# Side-chain changes in a minibinder against a CoA-binding domain-containing protein

The site addressed on this CoA-binding domain-containing protein from Gemmatimonadota posed a mixed chemical problem. Its loops and helices carried many lysines and arginines, interspersed with acidic, aromatic and small polar residues. A binder covering such a surface must compensate for the water it strips from charged groups while also fitting the nonpolar patches between them.

Target sequence: MILDSGTITIIKEARTIAVVGCSPKSYRDSNSVARYLLEQGYGVLPINPKHDMILGVRSYPDLPTAREAEGPIAIVDIFRSSEKVLPHVKEAIEIGARLIWMQMGVAHDEAALLARSAGITVVMDRCLRIQHKELRRQRLL

Starting minibinder, 73 residues: MTQEDLLEIVELMEANEPLTDEQEEGMDLFYAFLQAEGEWSPDNPDTFLSADQLKEKLEETREGFEEFRREHQ

The two are predicted to dock like this:
């Protein structure tokens, strides 16, 4: 998949990424992707109401709480089933995210339309880690 | 926790669903077993398993995991 230049710019400029549905278990995709993003130098904010700490950083119960505590969040990376994504997309719009990323197997056309109508870039059914690695290989980051 | 229970948990994981504490404990133990067998490591992405591969591994290792579980419970 080829990302447009506007999306690449957001990924390049982002300082902070929220990972919704981030698991503390190393065998879950949400954990390994969040770990990768930390290794790449992003501030990573796990969003998981069941845990106070994940991957050595503070976890928040929701996006507004994380935004209040940590400041602007450029990218919201969502690991939730498609049926449960809409509330998180609404929160991402509320906090002023620039990019909403729905991971592999996650897609919600109505939520995407809502976010895009608010001027937010949306990527669905793709792995941010895979795309980020490709952008680095191409020297676009 | 049965083998059928673990297979259902793999489906939940593939769907990006949260697990209950009991479900996580079951998967934690299975991954500890795989690590002990040299089949998986959190630090080696080459050992990471797709949902299909994990289901296959569950069936392949049924007897070995049963023994492992008894020794650790």
């Amino acid at each position: 998949m080829i990302l447009d230049s506007g999306t690449i710019t957001i990924i390049k400029e982002a300082r902070t990424i929220a990972v919704v549905g981030c698991s503390p278990k190393s065998y879950r995709d949400s954990n390994s992707v969040a770990r990768y993003l930390l290794e790449q130098g992003y501030g990573v904010l796990p969003i998981n109401p069941k845990h106070d700490m994940i991957l050595g950083v503070r976890s928040y119960p929701d996006l507004p709480t994380a935004r209040e505590a940590e400041g602007p969040i450029a990218i919201v990376d969502i690991f939730r089933s498609s049926e449960k994504v809409l509330p998180h997309v609404k929160e991402a719009i509320e906090i002023g995210a620039r990019l909403i990323w729905m991971q592999m197997g996650v897609a919600h056309d109505e939520a995407a339309l809502l976010a895009r109508s608010a001027g937010i870039t949306v990527v669905m059914d793709r792995c941010l880690r895979i795309q980020h690695k490709e952008l680095r290989r191409q020297r676009l980051l | 926790m049965t083998q059928e229970d673990l297979l259902e948990i793999v489906e939940l994981m593939e769907a990006n669903e949260p697990l209950t504490d009991e479900q996580e404990e079951g998967m934690d133990l299975f991954y500890a077993f795989l690590q002990a067998e040299g089949e998986w490591s959190p630090d080696n992405p080459d050992t990471f398993l797709s949902a299909d591969q994990l289901k296959e591994k569950l069936e392949e290792t049924r007897e070995g995991f049963e023994e492992f579980r008894r020794e650790h419970q």

Each variant was made from the best design so far, called the baseline, and compared with it. All structures and outcomes were computed, and none was confirmed by experiment. Target residues are labelled as such below, and all others belong to the binder.

## p.Glu17Asn + p.Leu19Lys + p.Trp40Met

Of these loop residues, Glu17 formed a salt bridge with target Lys84, hydrogen-bonded to target Ser81 and, through its backbone, to target Arg28, and lay near target Glu83. Leu19 grazed target Arg28 and Lys50, while Trp40 rested against target Tyr27.

Predicted affinity fell sharply, and the starting design was retained. The variant could not be placed reliably on the target. Losing the salt bridge and the aromatic packing may both have mattered.

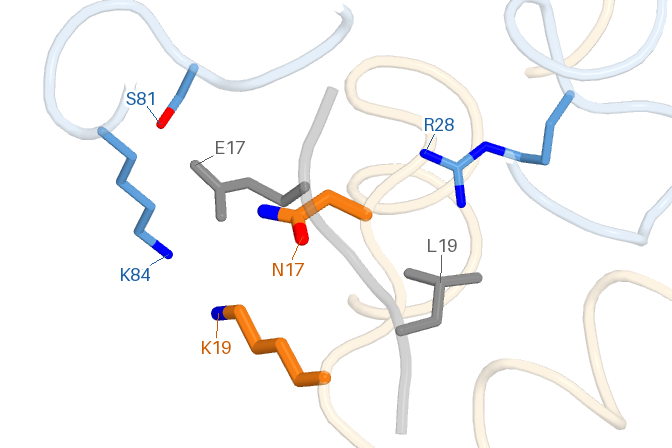
p.Glu17Asn + p.Leu19Lys overlaid on the baseline pose near target Arg28, Ser81 and Lys84, with old side chains gray, new ones orange and target residues blue. Here and below, any dashes link polar atoms that lie close in one sampled model; the text follows the consensus of the predictions, so the two can differ.

## p.Leu12Arg + p.Glu17Arg + p.Phe48Ile

Leu12, in the first helix, had no consistent target contact. Glu17 paired with target Lys84, and loop residue Phe48 brushed target Ser32.

The combination was predicted to be severely damaging and was discarded. No dependable binding arrangement emerged. Arginine at position 17 would face a lysine, making repulsion a plausible contributor.

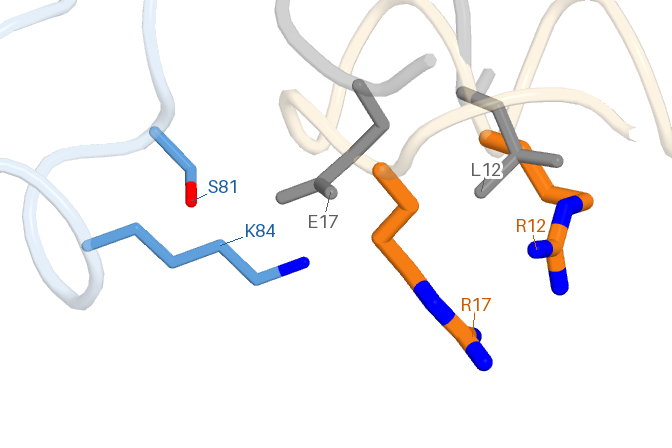
p.Leu12Arg + p.Glu17Arg overlaid on the baseline pose, with target Ser81 and Lys84.

## p.Asn16His

Asn16, in the loop after the first helix, lay against target Phe79 and Arg80 and hydrogen-bonded to the backbone of target Met104.

The change was predicted to be advantageous and entered the baseline. His16 preserved those interactions and also reached target Val106, while Phe48 settled against target Ser32. The imidazole ring probably supplied more packing surface without sacrificing the hydrogen bond.

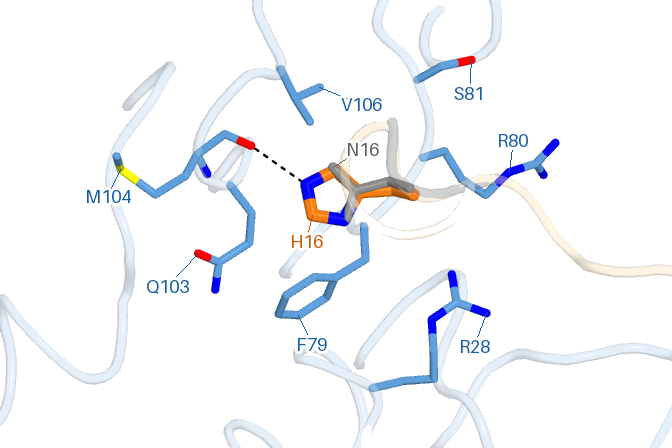
p.Asn16His among target Phe79, Arg80, Met104 and Val106.

## p.Pro18Glu + p.Pro45Leu

Neither of these loop prolines made a persistent contact with the target.

Predicted affinity rose, and both changes were carried forward. Glu18 formed a salt bridge with target Lys50, and Leu45 nestled against target Ser32, Arg35 and Tyr36. Elsewhere, the Asp43 backbone hydrogen-bonded to target Arg35, and Phe48 gained contact with target Arg28 and Asp29. Charge pairing and nonpolar packing both offered reasonable explanations, although their shares could not be separated.

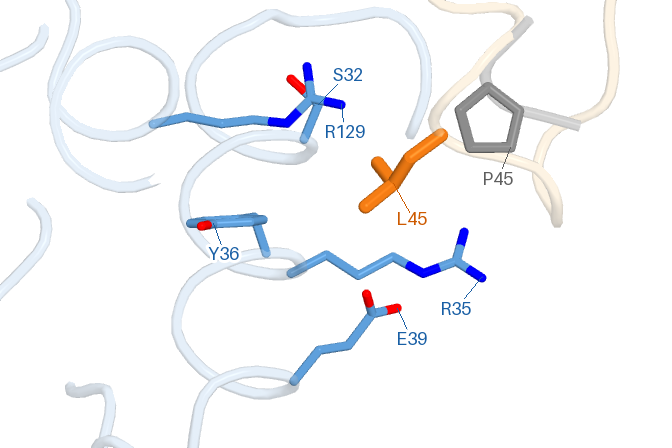
p.Pro45Leu beside target Ser32, Arg35 and Tyr36.

## p.Met13Tyr + p.His16Asp + p.Phe48Asn

Met13, in the first helix, leaned on target Tyr27 and Arg28. His16 contacted target Phe79, Arg80, Met104 and Val106, and Phe48 covered target Tyr27, Arg28, Asp29 and Ser32.

This variant was a much poorer predicted binder and was set aside. Tyr13 kept the same partners, but Asp16 left target Phe79, Met104 and Val106 and formed a salt bridge with target Arg80. Asn48 retained only target Tyr27 and Ser32, and Glu17 lost its bonds to target Arg28 and Lys84. New salt bridges, including those from Glu24 and Asp46, apparently did not repay the lost interactions.

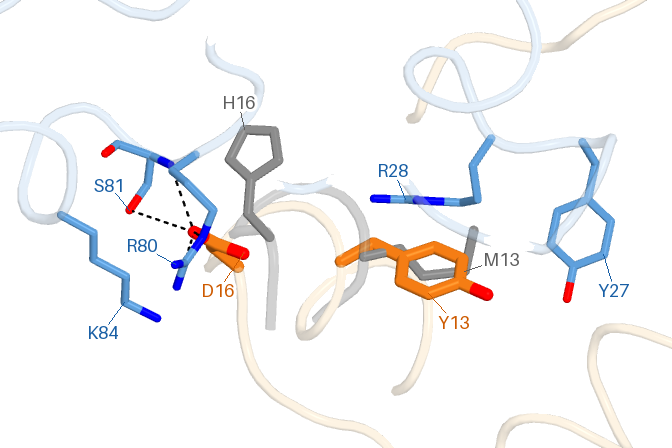
p.Met13Tyr + p.His16Asp near target Tyr27, Arg28, Arg80 and Lys84, with the baseline binder overlaid on the new pose.

## p.Met27Phe + p.Leu45Lys

Met27, in the second helix, packed against target Tyr27, while Leu45 sat on target Ser32, Arg35 and Tyr36.

A large predicted loss followed, leaving the baseline unchanged. Phe27 only skimmed target Tyr27, and Lys45 exchanged its packing for a salt bridge with target Glu39. Trp40 also lost contact with target Ser26 and Tyr27. An exposed ion pair was probably a poor substitute for close packing.

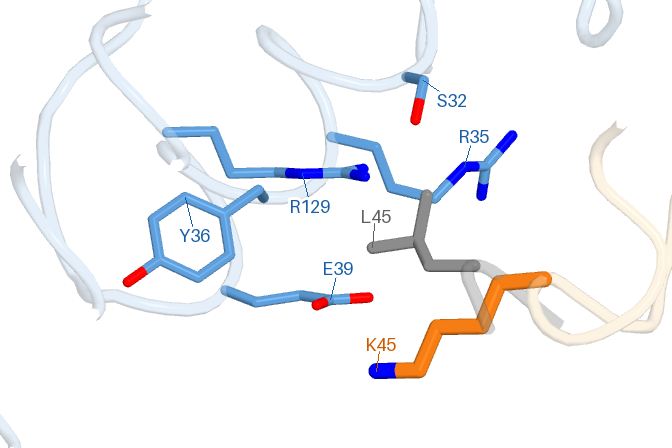
p.Leu45Lys with target Ser32, Arg35, Tyr36 and Glu39.

## p.Leu19Ala + p.Glu24Gly + p.Phe48Leu

Leu19 lightly touched target Arg28, Glu24 in the second helix lay along target Lys25, and Phe48 spanned target Tyr27, Arg28, Asp29 and Ser32.

Together the changes were predicted to weaken binding greatly, and none was kept. The modelled complex was too uncertain to assign contacts. Glycine removed a negative charge and may have loosened the helix, while the other changes reduced the surface available for packing.

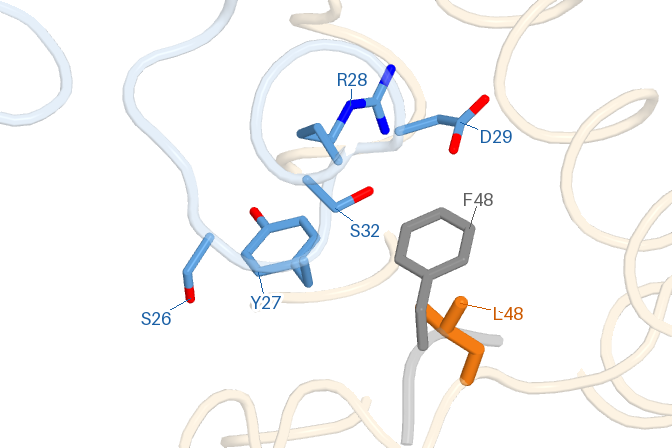
p.Phe48Leu near target Tyr27, Arg28, Asp29 and Ser32.

## p.Glu17Tyr + p.Glu18Asp

These adjacent glutamates formed salt bridges with target Lys84 and Lys50, respectively.

Predicted affinity fell, so both glutamates stayed. Tyr17 lay against target Ser81 and Glu83, and Asp18 switched to target Arg80 and Lys84. Farther away, Trp40, Asp43 and Leu45 each lost contact with a partner, suggesting that the new charge pairing compromised the fit elsewhere.

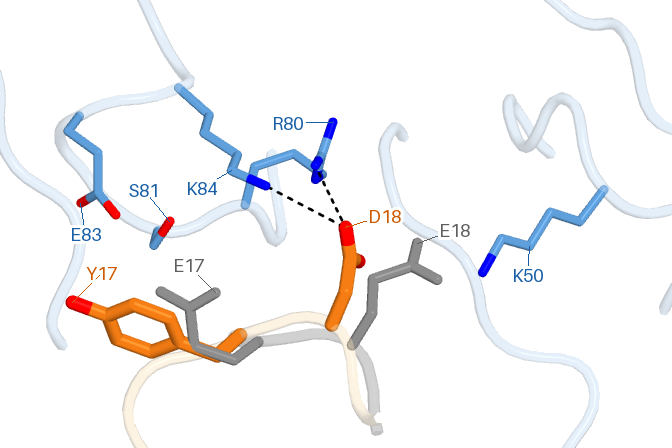
p.Glu17Tyr + p.Glu18Asp among target Lys50, Arg80, Ser81, Glu83 and Lys84.

## p.Glu24Lys

Glu24 extended from the second helix to rest against target Lys25.

This single change was predicted to be highly damaging and was rejected. The binder no longer had a well-defined placement. Reversing the charge probably turned attraction to the lysine and its basic surroundings into repulsion.

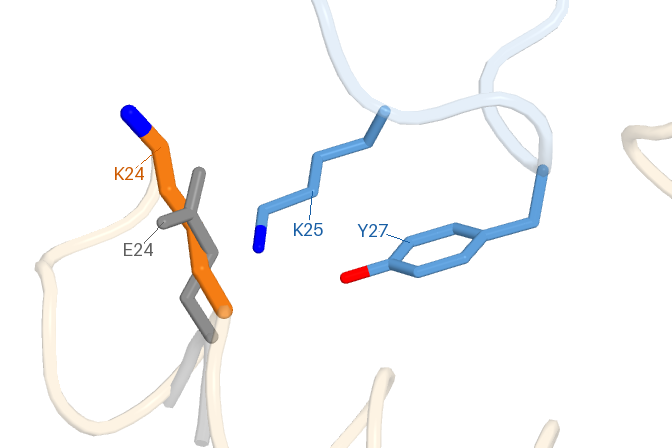
p.Glu24Lys overlaid on the baseline pose, with target Lys25 and Tyr27.

## p.Ala15Asn

Ala15, at the end of the first helix, made only glancing contact with target Ser81.

The change was predicted to be tolerated, with no clear benefit, and was not adopted. Asn15 remained equally peripheral, and its amide apparently found no useful partner.

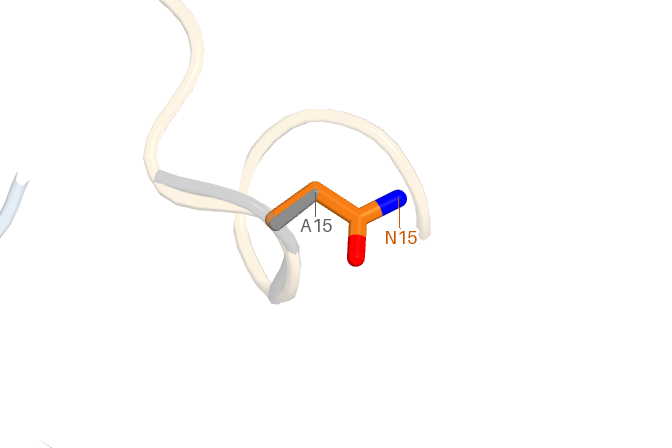
p.Ala15Asn, with no target residue near enough to be drawn.

## p.Asp46Glu

Loop residue Asp46 lay just within reach of target Arg129.

Predicted affinity was essentially unchanged, and aspartate was retained. Glu46 grazed target Arg129 and Lys133. The longer side chain conserved the charge but established no firm salt bridge, which may explain the indifference.

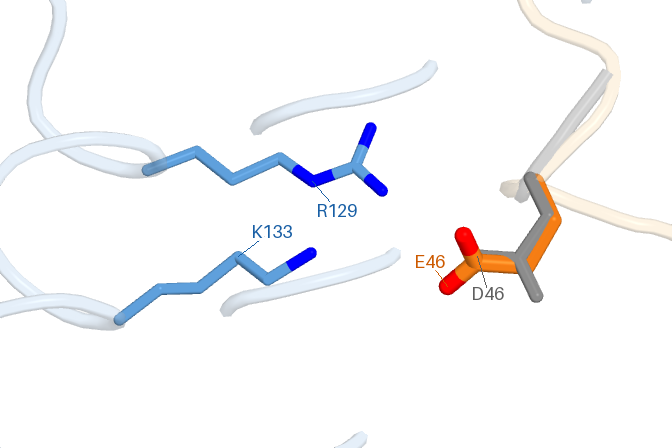
p.Asp46Glu near target Arg129 and Lys133.

## p.Glu14Met + p.Met27Ile

Glu14, in the first helix, had no regular target partner, whereas Met27 contacted target Tyr27.

The variant was a poorer predicted binder and was dropped. Met14 remained uninvolved and Ile27 still met target Tyr27, yet Asp43 lost its backbone bond to target Arg35, and Leu45 lost its packing against target Ser32 and Arg35. Contacts at the changed positions did not explain these distant losses.

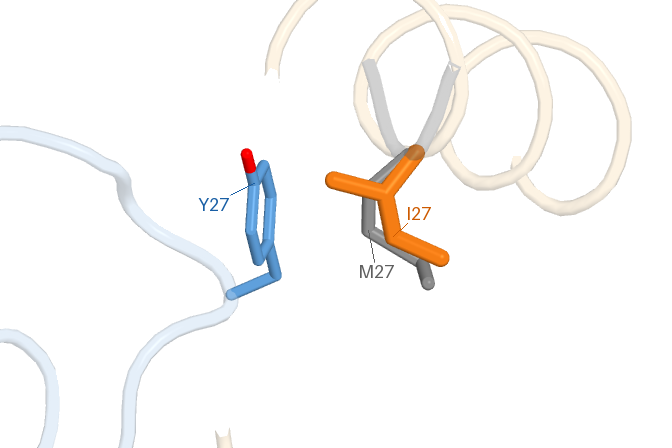
p.Met27Ile beside target Tyr27.

## p.His16Asn + p.Phe48Arg

His16 engaged target Phe79, Arg80, Met104 and Val106, and Phe48 lay across target Tyr27, Arg28, Asp29 and Ser32.

Predicted affinity fell steeply, and the baseline stood. Asn16 kept only target Phe79 and Arg80, while Arg48 replaced broad packing with a salt bridge to target Asp29. Undoing the earlier histidine change probably contributed, and arginine may have been ill suited to a position beside target Arg28.

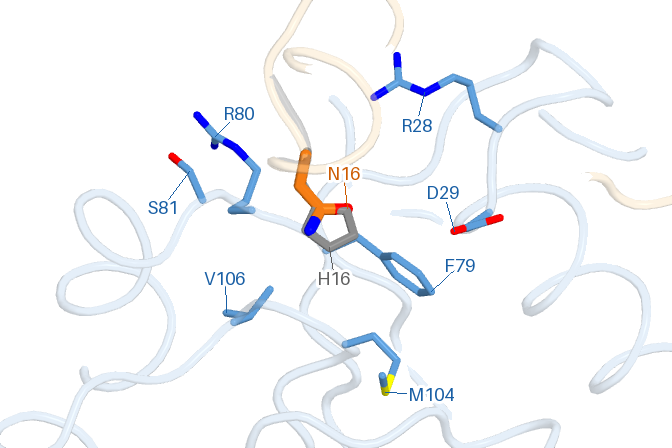
p.His16Asn with target Phe79, Arg80, Met104 and Val106.

## p.Asp43Asn

Loop residue Asp43 hydrogen-bonded through its backbone to target Arg35.

There was neither a clear predicted gain nor a loss, so Asp43 remained. Asn43 only brushed target Arg35, implying that neither the charge nor that hydrogen bond was essential in this baseline.

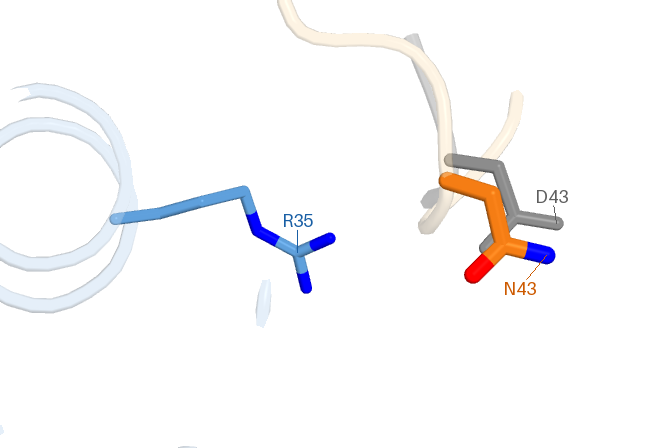
p.Asp43Asn next to target Arg35.

## p.Glu17Tyr + p.Glu18Gln

Glu17 paired with target Lys84 despite the nearby negative charge of target Glu83, and Glu18 paired with target Lys50.

The changes were predicted to weaken binding substantially and were not kept. Tyr17 hydrogen-bonded to target Glu83, contacted target Ser81 and preserved the backbone bond to target Arg28, but Gln18 scarcely reached target Lys50. Tyr17 had fared less badly alongside Asp18, which suggested that a negative charge at position 18 mattered.

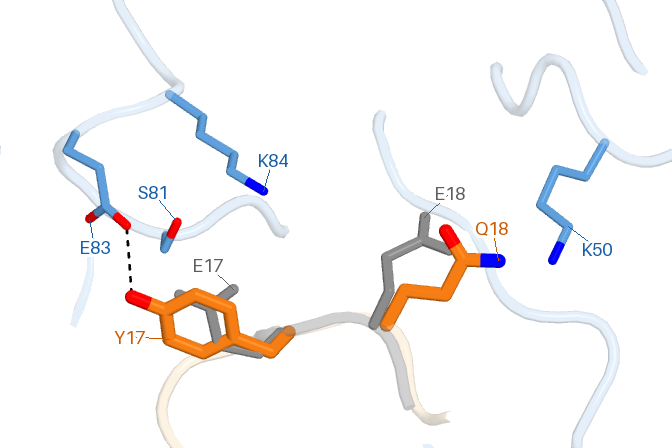
p.Glu17Tyr + p.Glu18Gln among target Lys50, Ser81, Glu83 and Lys84.

## p.Pro42Ile + p.Leu45Ala

The backbone of Pro42 accepted a hydrogen bond from target Arg35. In the same loop, Leu45 covered target Ser32, Arg35 and Tyr36.

The result was a large predicted loss, and the variant was discarded. Ile42 merely grazed target Ser26, Ala45 made no lasting contact, and the Asp43 backbone released target Arg35. Alanine was probably too short for this patch, and removing proline may also have relaxed the loop.

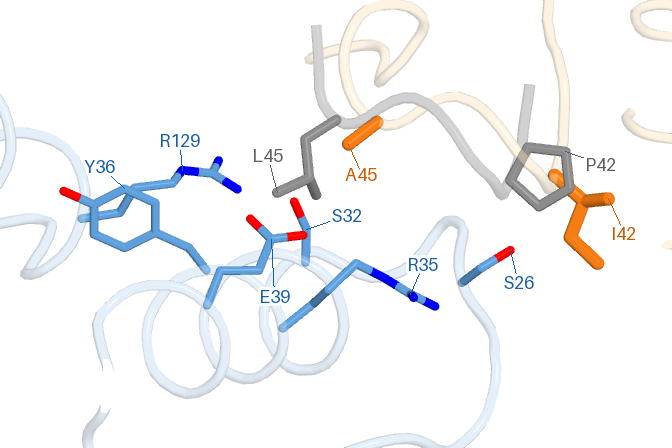
p.Pro42Ile + p.Leu45Ala near target Ser26, Ser32, Arg35 and Tyr36.

## p.Glu39Ile + p.Phe48His + p.Leu54Ala

Neither the binder's Glu39, in a loop, nor Leu54, in the third helix, touched the target consistently. Phe48 rested on target Tyr27, Arg28, Asp29 and Ser32.

The combination was predicted to strengthen binding and became the baseline. His48 hydrogen-bonded to target Asp29 while staying against target Ser32, and the Leu45 backbone gained a hydrogen bond to target Arg129. Histidine may have suited this polar patch by combining a flat ring with hydrogen bonding. Ile39 and Ala54 stayed out of the interface, although indirect contributions could not be excluded.

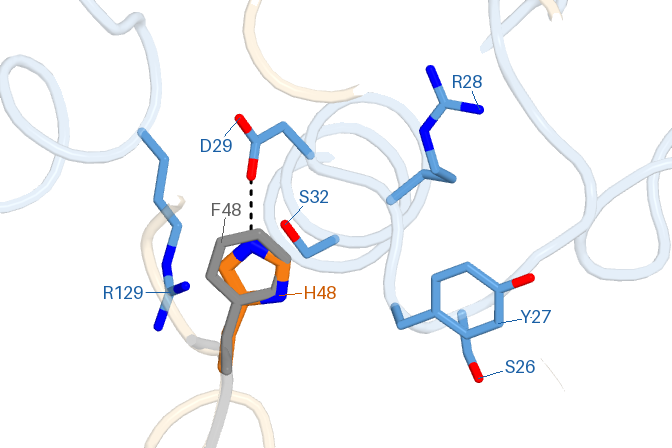
p.Phe48His with target Tyr27, Arg28, Asp29, Ser32 and Arg129.

## p.Leu19Asp + p.Leu45Arg

Leu19 made marginal contact with target Arg28. Leu45 packed against target Ser32, Arg35 and Tyr36, with its backbone bonded to target Arg129.

This was a far poorer predicted binder, and both leucines were retained. No credible docking arrangement was found. Arg45 may have been repelled by the nearby target arginines, and Asp19 may have disturbed its own loop.

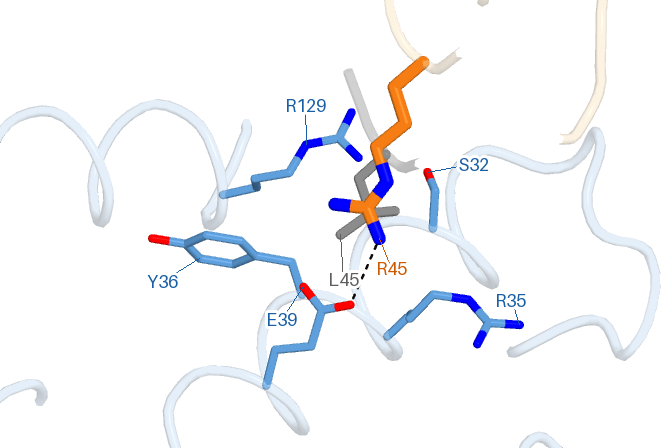
p.Leu45Arg near target Ser32, Arg35, Tyr36 and Arg129.

## p.Glu24Lys in the His48 background

In this baseline, Glu24 still lay against target Lys25.

Predicted affinity fell sharply, and the change was rejected. The binder shifted on the target, leaving Lys24 without a stable partner. The agreement between backgrounds supported charge repulsion as the likely cause.

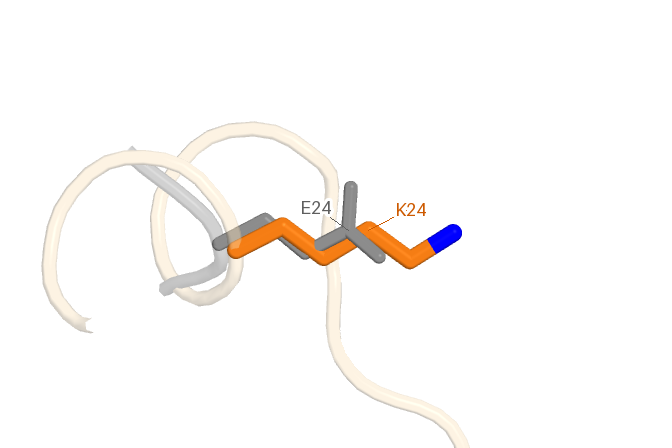
p.Glu24Lys with the baseline binder overlaid on the new pose and no target residue near enough to be drawn.

## The resulting design and what the predictions favored

The best design carried p.Asn16His + p.Pro18Glu + p.Glu39Ile + p.Pro45Leu + p.Phe48His + p.Leu54Ala. It was a far better predicted binder than the starting design, and its interface was modelled with confidence.

Final sequence: MTQEDLLEIVELMEAHEELTDEQEEGMDLFYAFLQAEGIWSPDNLDTHLSADQAKEKLEETREGFEEFRREHQ

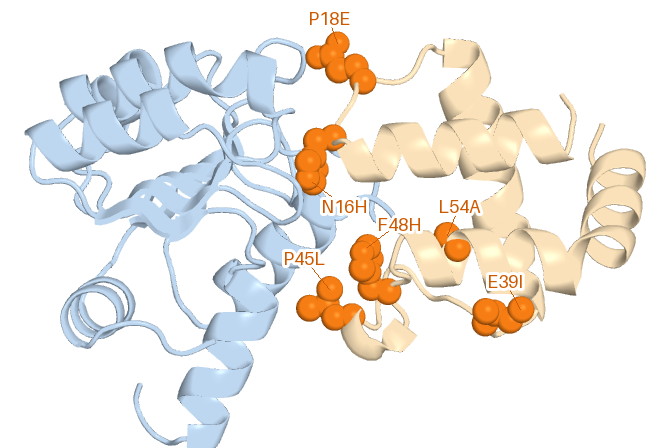
The whole final complex, with the target pale blue, the binder pale orange and side chains that differ from the start as orange spheres.

The predictions favored acidic side chains facing the target's loop lysines: Glu17 at target Lys84, Glu18 at target Lys50, and Glu24 and Asp28 at target Lys25. The evidence was most direct for Glu24, which was changed alone, whereas Asp28 was never varied.

Close packing accompanied these charges. Met13, Met27, Tyr31 and Trp40 surrounded target Tyr27 with nonpolar and aromatic surface. Leucine suited position 45, against target Ser32, Arg35 and Tyr36, with the Pro42 backbone holding that same arginine. Histidine was favored where packing and hydrogen bonding were both available, at position 16 and, less certainly, at position 48. Peripheral positions 15, 43 and 46 tolerated modest changes without benefit.

The predictions argued most clearly against a positive charge at position 24. Evidence from combined changes also discouraged basic residues at positions 17, 45 and 48, removing the acids at 17 and 18, shortening Leu45, and replacing Leu19 despite its slight contact. Variants that gave up packing while gaining a salt bridge repeatedly lost predicted affinity, so the favored binder added complementary charges while keeping its packed side chains in place.